The binder covers a mostly helical surface of a DUF3263 domain-containing protein from Williamsia. One stretch of this surface is rich in charged and polar side chains, while a neighbouring helix presents an arginine, an isoleucine and a tryptophan. The binder is a nanobody of 118 residues, numbered sequentially along its chain rather than by an antibody convention. All structures and effects described here come from a structural model, and remain plausible but untested predictions.

Target sequence: MATSDTSAPVVSAAAVLAFGRRWSAYGGGPAEDIMVEFGWTSDRFFTELLQLLSTHPPGDLPAPVVASMIEVCRRRIWMGQ

Starting binder: QVQLVETGGGLVQAGGSLRLSCATSGFTSSIYKVGWYRQAPGKERELVASIVLSVFTMYADSVKGRFTISRDNAKNTISLEMNSLKPDDTAVYYCNIRDYSSGEVDNWGQGTQVTVSS

A model of the two together, with the target as the first chain:
Amino acid sequence: MATSDTSAPVVSAAAVLAFGRRWSAYGGGPAEDIMVEFGWTSDRFFTELLQLLSTHPPGDLPAPVVASMIEVCRRRIWMGQ
Amino acid sequence: QVQLVETGGGLVQAGGSLRLSCATSGFTSSIYKVGWYRQAPGKERELVASIVLSVFTMYADSVKGRFTISRDNAKNTISLEMNSLKPDDTAVYYCNIRDYSSGEVDNWGQGTQVTVSS
């Protein structure tokens, strides 16, 4: 349902995870797409995704897939891109 | 305003140790990334160690096992313990933070010189 911010939906953990799942095999996704969808730098996005994967990984992702996504996050955060 | 002040640099012999410290102040929101960078003459600034979300510690391959980054929130300090120093570690060392409220504006201190003699 609508939030107090009528110009955008509430961006949730699900949106961050969906983007991460979509782009994981491709290096995590373009910084431009991340800015358009979330309003975040690449660094901020992958920090948020890393937190989600480390604390509440989705139950439908196999552990090796979660580990691979975490490695993409660490690489992107290190690069700052 | 965010302020970063690096201290602890100096001249040290190869195999020696130094501990760098970075005093931080003026931030208005949660810091999500802290790091130590270094820049040798004629080279680009490079990340050598970072802490992300206060728990994820990462290091450049060239310093793993020799350098340790730590953060003391009570003292608002970020430290870099450097052991087994090599001449290739010679550089100006800078700390950096990123927080959520500033739109991730880069904030740099003045740096501290580390010189490792052979």

In the starting complex, the binder's K33 in CDR1 and R98 in CDR3 form salt bridges with target D43, to which Y32 donates a hydrogen bond. CDR3 also reaches target T41 and R44. CDR2 lies across target T47, L50, Q51, S54, R74, I77 and W78, and the framework residues L47 and A60 rest against that same tryptophan. Each step mutates the best binder so far, called the parent, and is judged against it.

The first step combines Y32L in CDR1 with F56L and M58L in CDR2, and is predicted to reduce affinity. The variant has no reliable pose. Leucine cannot supply the hydrogen bond from Y32 to target D43, and may fit less well where F56 covers target L50 and S54 and M58 covers R74 and W78.

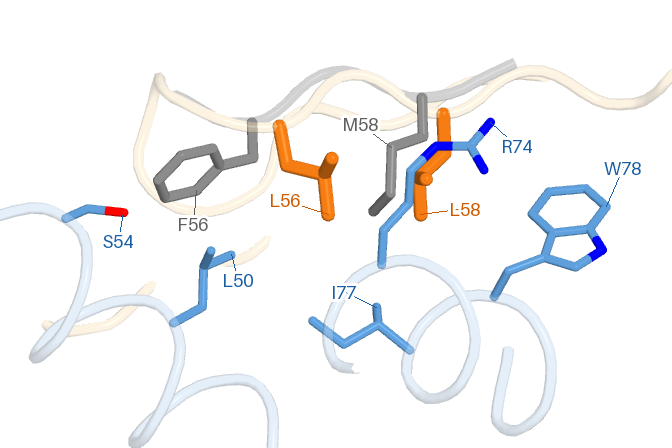
F56L and M58L near target L50, S54, R74 and W78, with old side chains in gray, new ones in orange and target residues in blue. Dashes in these pictures mark polar contacts in a single prediction; the description keeps to bonds found in a majority of the models.

Upon S50G and L53M, both in CDR2, the modelled complex forms less readily. In the parent, S50 grazes target W78 and L53 lies against target T47 and Q51. Both replacements add flexibility, which might loosen this surface, but the variant's placement is too uncertain to tell.

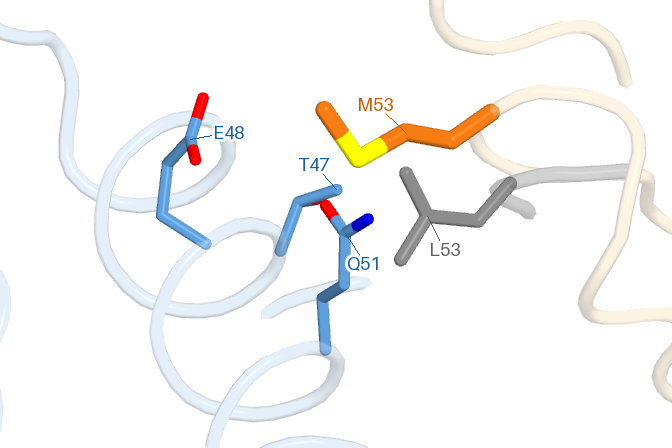
L53M beside target T47, E48 and Q51.

With K33R in CDR1 and R98K and Y100F in CDR3, the binder is expected to bind worse. These conservative mutations alter both partners of target D43 and the ring against target R44. Charge is preserved, yet no dependable pose emerges, suggesting that side-chain shape also matters.

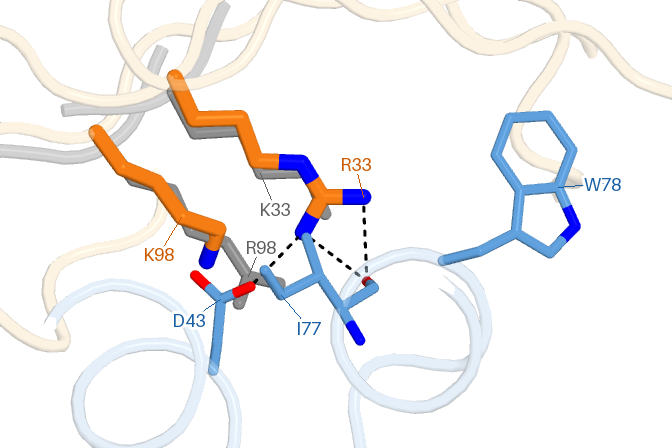
K33R and R98K near target D43, I77 and W78.

The pair V52Y and Y100W is a predicted affinity-reducing change. The small V52 of CDR2 sits against target T47 and I77, while Y100 lies on target R44. Larger rings could crowd either site, although the model cannot place the variant firmly enough to show a clash.

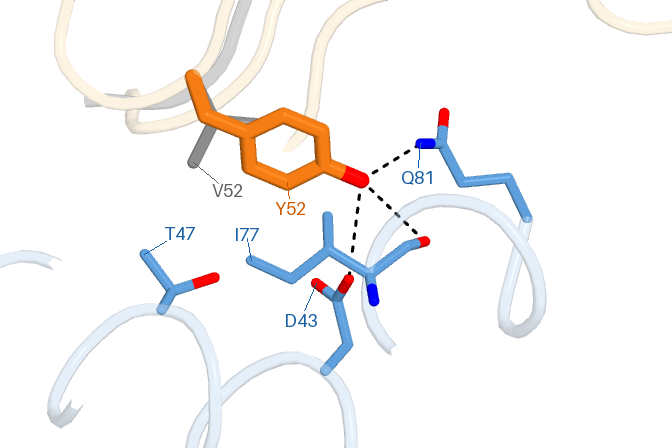
V52Y near target D43, T47, I77 and Q81.

When Y32D, K33Y and V52W are introduced, the computed complex forms less readily, again without a settled pose. A positive partner of target D43 disappears and a negative charge arrives nearby, which is probably unfavorable beside an aspartate. Tryptophan also demands much more room than valine against target T47 and I77.

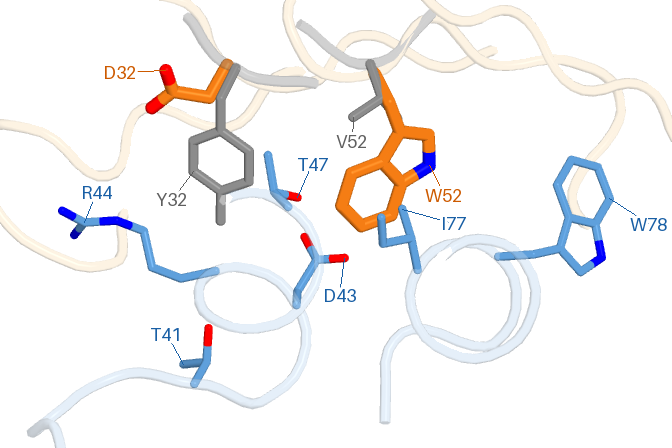
V52W and Y32D, laid onto the parent's pose, near target D43, R44, T47 and I77.

As for L53Y and Y100S, predicted binding is worse. Tyrosine enlarges the CDR2 contact with target T47 and Q51, and serine removes the CDR3 ring from target R44. With the pose unresolved, the two effects cannot be separated.

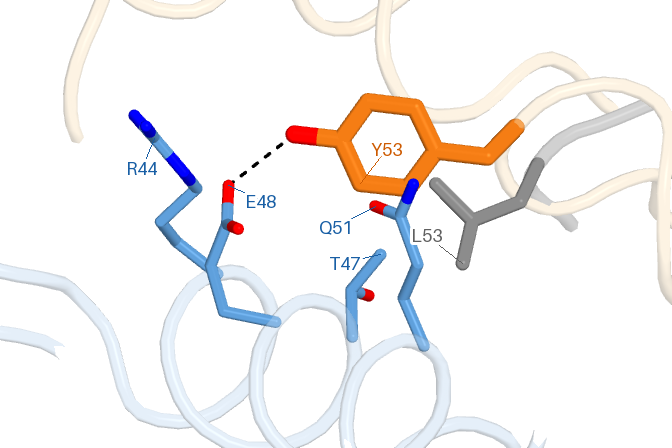
L53Y near target R44, T47, E48 and Q51.

The combination of I31K in CDR1 and R98K in CDR3 is predicted to enhance affinity, and becomes the parent. Whereas I31 has no lasting contact, K31 lies against target E48 and forms a salt bridge with it. K98 only brushes target D43, giving up the arginine's bridge. Meanwhile Y32 loses its hold on target D43 and T47, and Y100 moves against both. The new charge pair is a plausible source of the gain, though it is not tested alone.

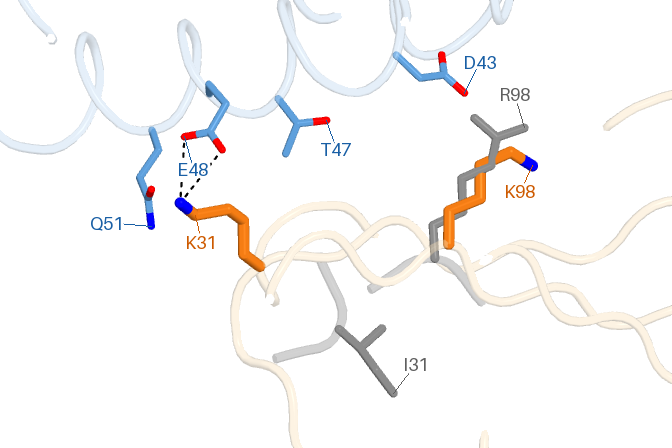
I31K and R98K near target D43, T47 and E48, with the old binder laid onto the new pose.

Upon Y100F alone, the modelled complex forms more readily, and the mutation is kept. The ring still covers target D43, R44 and T47, but K33 now presses against D43 and K98 forms a salt bridge with it. Removing the hydroxyl may let the lysines approach the carboxylate more closely. Since R98K and Y100F are both accommodated here, suspicion for the third step falls on K33R, although that variant also lacks K31.

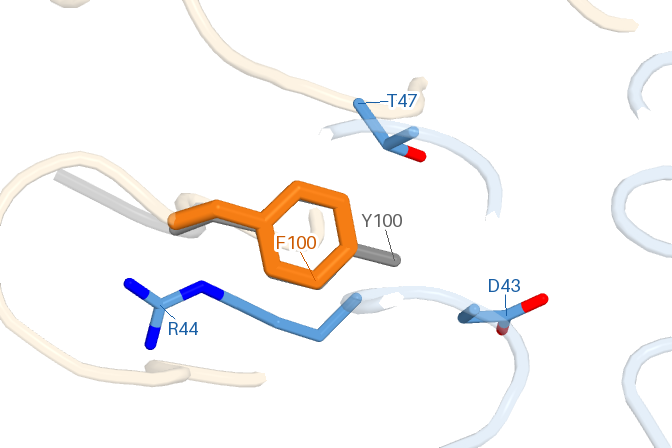
Y100F against target D43, R44 and T47.

With K31E and Y32F in CDR1 and S50R in CDR2, the binder is expected to bind far worse. Glutamate at position 31 loses the bridge to target E48 and would be repelled by it, while F32 makes no lasting contact. R50 does reach target W78, but K33 and V52 both lose their packing on target I77, as though the long arginine were pushing the surfaces apart.

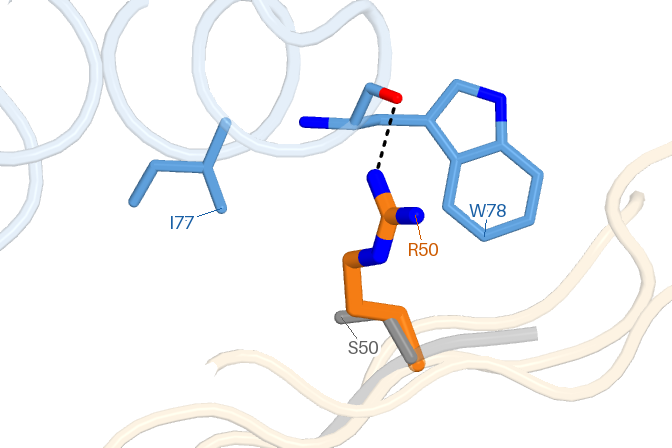
S50R beside target I77 and W78.

Together, K33I, Y59V and G103P cause a large predicted loss of affinity, and leave no trustworthy pose. Isoleucine can reproduce neither the salt bridge from K33 to target D43 nor its hydrogen bond to the backbone of target I77. Y59 in CDR2 and G103 in CDR3 are marginal contacts, but their replacements could disturb the binder's own conformation.

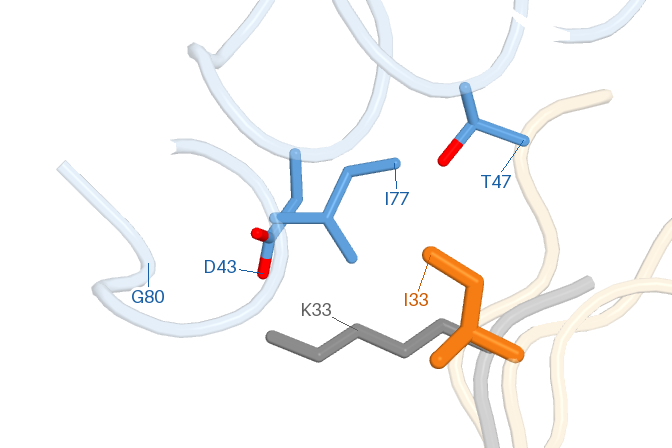
K33I, laid onto the parent's pose, near target D43, T47, I77 and G80.

Upon S54G in CDR2 and S102G and G103Q in CDR3, the computed complex forms more readily, so all three are carried forward. G54 and Q103 have no steady contact. However, the backbones of G102 and F100 now hydrogen-bond to target R44, and the binder's E104 no longer sits close to the like-charged target D43. Moving the glycine one position may allow CDR3 a better-fitting turn.

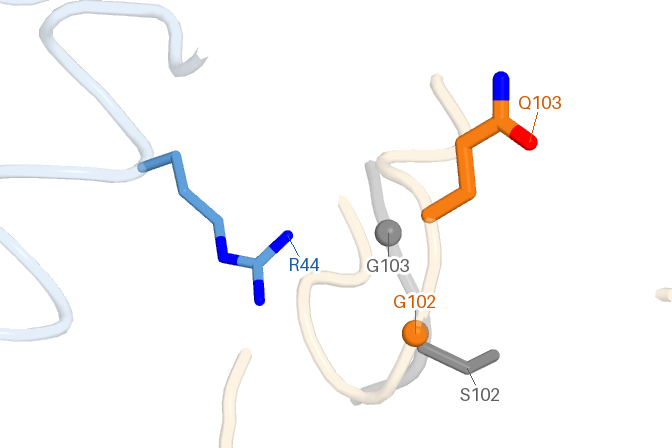
S102G and G103Q near target R44.

As for V34I, V55D and S105 in place of V105 (V105S), predicted binding is better, and this variant becomes the parent. These positions, one in each CDR, have no steady target contact before or after. Elsewhere, V52 regains contact with target T47 and K98 loses its salt bridge to target D43. The contacts do not clearly explain the gain.

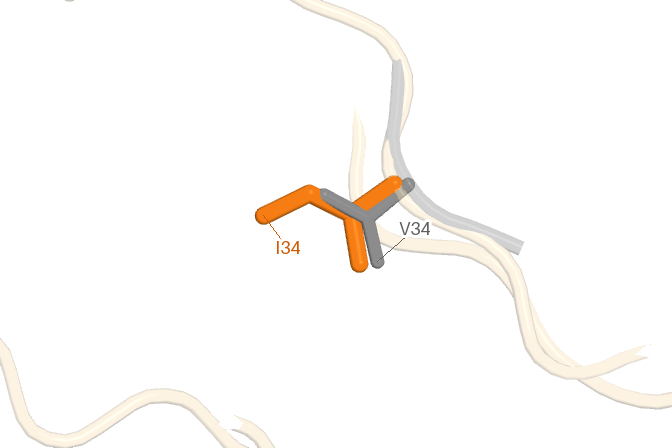
V34I, with no target residue close enough to be drawn.

The single mutation K33Y is predicted to reduce affinity greatly, and the model no longer settles on a pose. The lysine links two target helices, pairing with D43 on one and bonding to the backbone of I77 on the other. A neutral, rigid ring presumably cannot do both jobs, and here no companion mutation shares the responsibility.

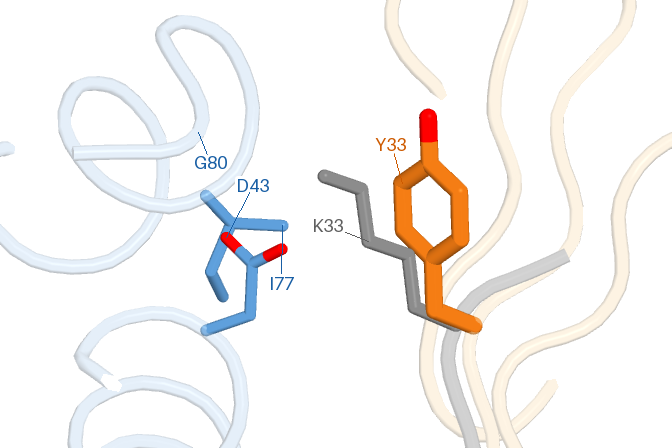
K33Y near target D43, I77 and G80.

With K33R and the reversions D55V and S105V, the modelled complex forms much less readily. R33 keeps the bridge to target D43, but trades the contacts with I77 for the target's terminal Q81. The binder's L47 and S50 also engage Q81, and K98 regains its bridge, while V52 leaves target T47. The two valines make no steady contact. Positive charge alone appears insufficient at position 33, although the reversions may contribute to the loss.

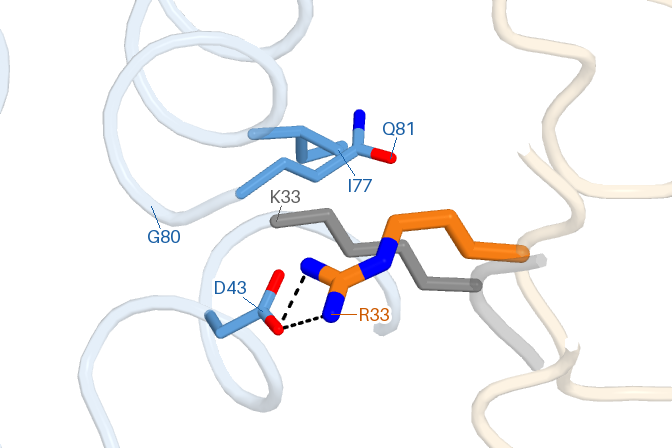
K33R near target D43, I77, G80 and Q81.

Given K31R, F100N and E104Y, the binder is expected to bind far worse, and its position becomes uncertain. Arginine could in principle still pair with target E48. Asparagine, however, removes the broad ring over target D43, R44 and T47, and tyrosine replaces the CDR3 carboxylate that hydrogen-bonds to target T41.

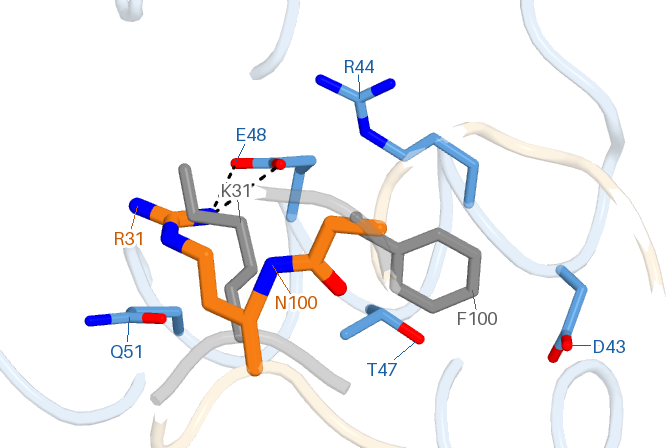
F100N and K31R near target D43, R44, T47 and E48.

The set K31Y, S50A and F56P produces a large drop in predicted affinity. Y31 loses target E48, A50 loses target W78, and P56 merely skims target L50 and R74 where phenylalanine covers L50 and S54. The backbone hydrogen bond from the binder's T57 to target R74 also disappears, consistent with proline distorting CDR2. A new contact between M58 and target I77 does not compensate.

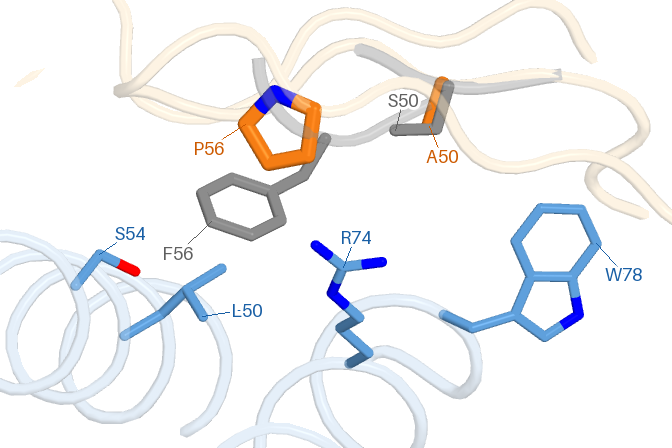
F56P and S50A near target L50, S54, R74 and W78.

Upon G102E alone, the computed complex forms less readily. The backbone hydrogen bond to target R44 survives, and glutamate gains no salt bridge, so the contacts do not account for the decline. This CDR3 turn may simply suit the conformational freedom of glycine.

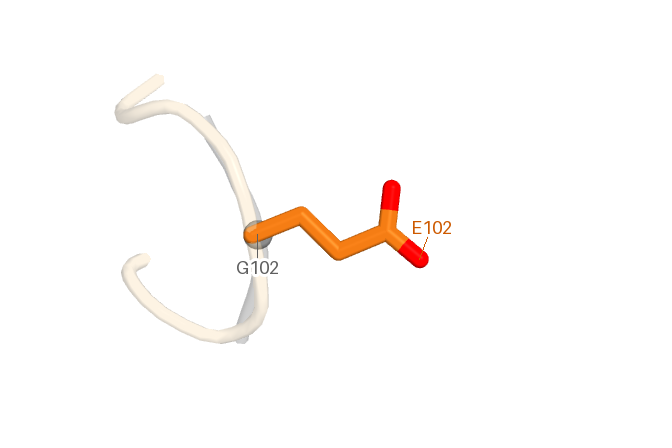
G102E, with no target residue close enough to be drawn.

As for G54S, D55P and F100L, predicted binding is far worse. L100 contacts the same target residues as phenylalanine, and the two CDR2 positions remain without steady contacts. K31 gains a hydrogen bond to target Q51 and K98 a bridge to target D43, but K33 no longer packs against D43 and G102 loses its bond to target R44. Leucine may support CDR3 less well, or proline may strain CDR2.

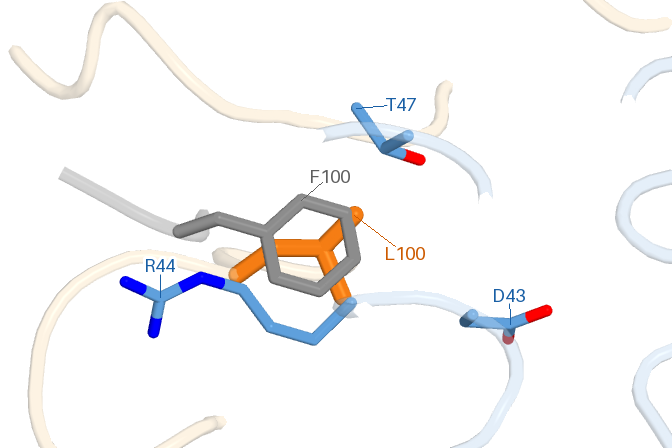
F100L against target D43, R44 and T47.

The CDR3 mutations F100Y, G102S and E104D are together predicted to reduce affinity greatly. Y100 hydrogen-bonds to target D43, and D104 exchanges target T41 for a salt bridge with R44. Yet positions 100 and 102 both lose their backbone bonds to R44, both nearby lysines lose their packing on D43, and V52 slips off target T47. The new polar contacts seem not to repay this looser fit.

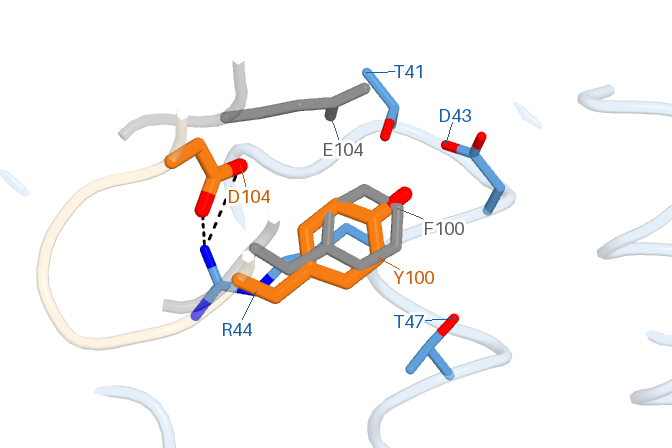
F100Y and E104D near target T41, D43, R44 and T47.

The best design overall is therefore the parent established in the twelfth step, carrying I31K, V34I, S54G, V55D, R98K, Y100F, S102G, G103Q and V105S. Its interface is modelled with confidence, and it is predicted to bind far better than the starting nanobody.

Final binder: QVQLVETGGGLVQAGGSLRLSCATSGFTSSKYKIGWYRQAPGKERELVASIVLGDFTMYADSVKGRFTISRDNAKNTISLEMNSLKPDDTAVYYCNIKDFSGQESDNWGQGTQVTVSS

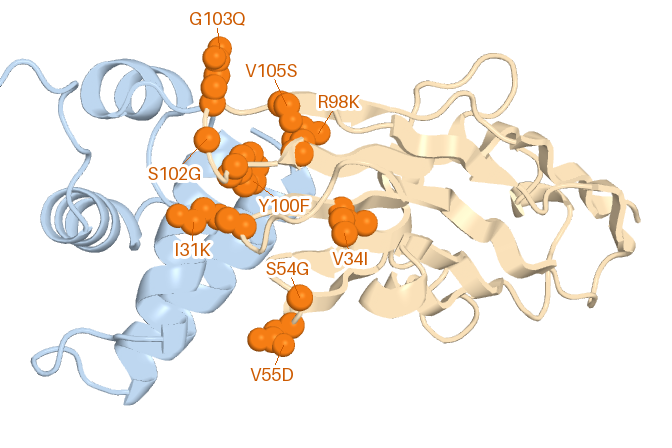
The final complex, with the target in pale blue, the binder in pale orange and side chains that differ from the start as orange spheres.

The predictions favor a binder that meets the target's acidic residues with lysines: K33 between target D43 and the backbone of I77, K31 against target E48, and K98 beside D43. In CDR3 they favor phenylalanine at position 100 over target D43, R44 and T47, glycine at 102 with its backbone bonded to R44, and E104 against target T41. The remaining surface appears to suit the starting side chains: compact V52 and L53 around target T47, aromatic F56 on target L50 and S54, and M58, L47, A60 and a small S50 around target W78.

The predictions most directly disfavor tyrosine at positions 33 and 100 and glutamate at 102. Combined mutations also argue, less conclusively, against other replacements of K33, loss of positive charge at 31, bulky residues at 50 and 52, and proline in CDR2. An added salt bridge or hydrogen bond is not in itself a sign of improvement when the surrounding packing is lost.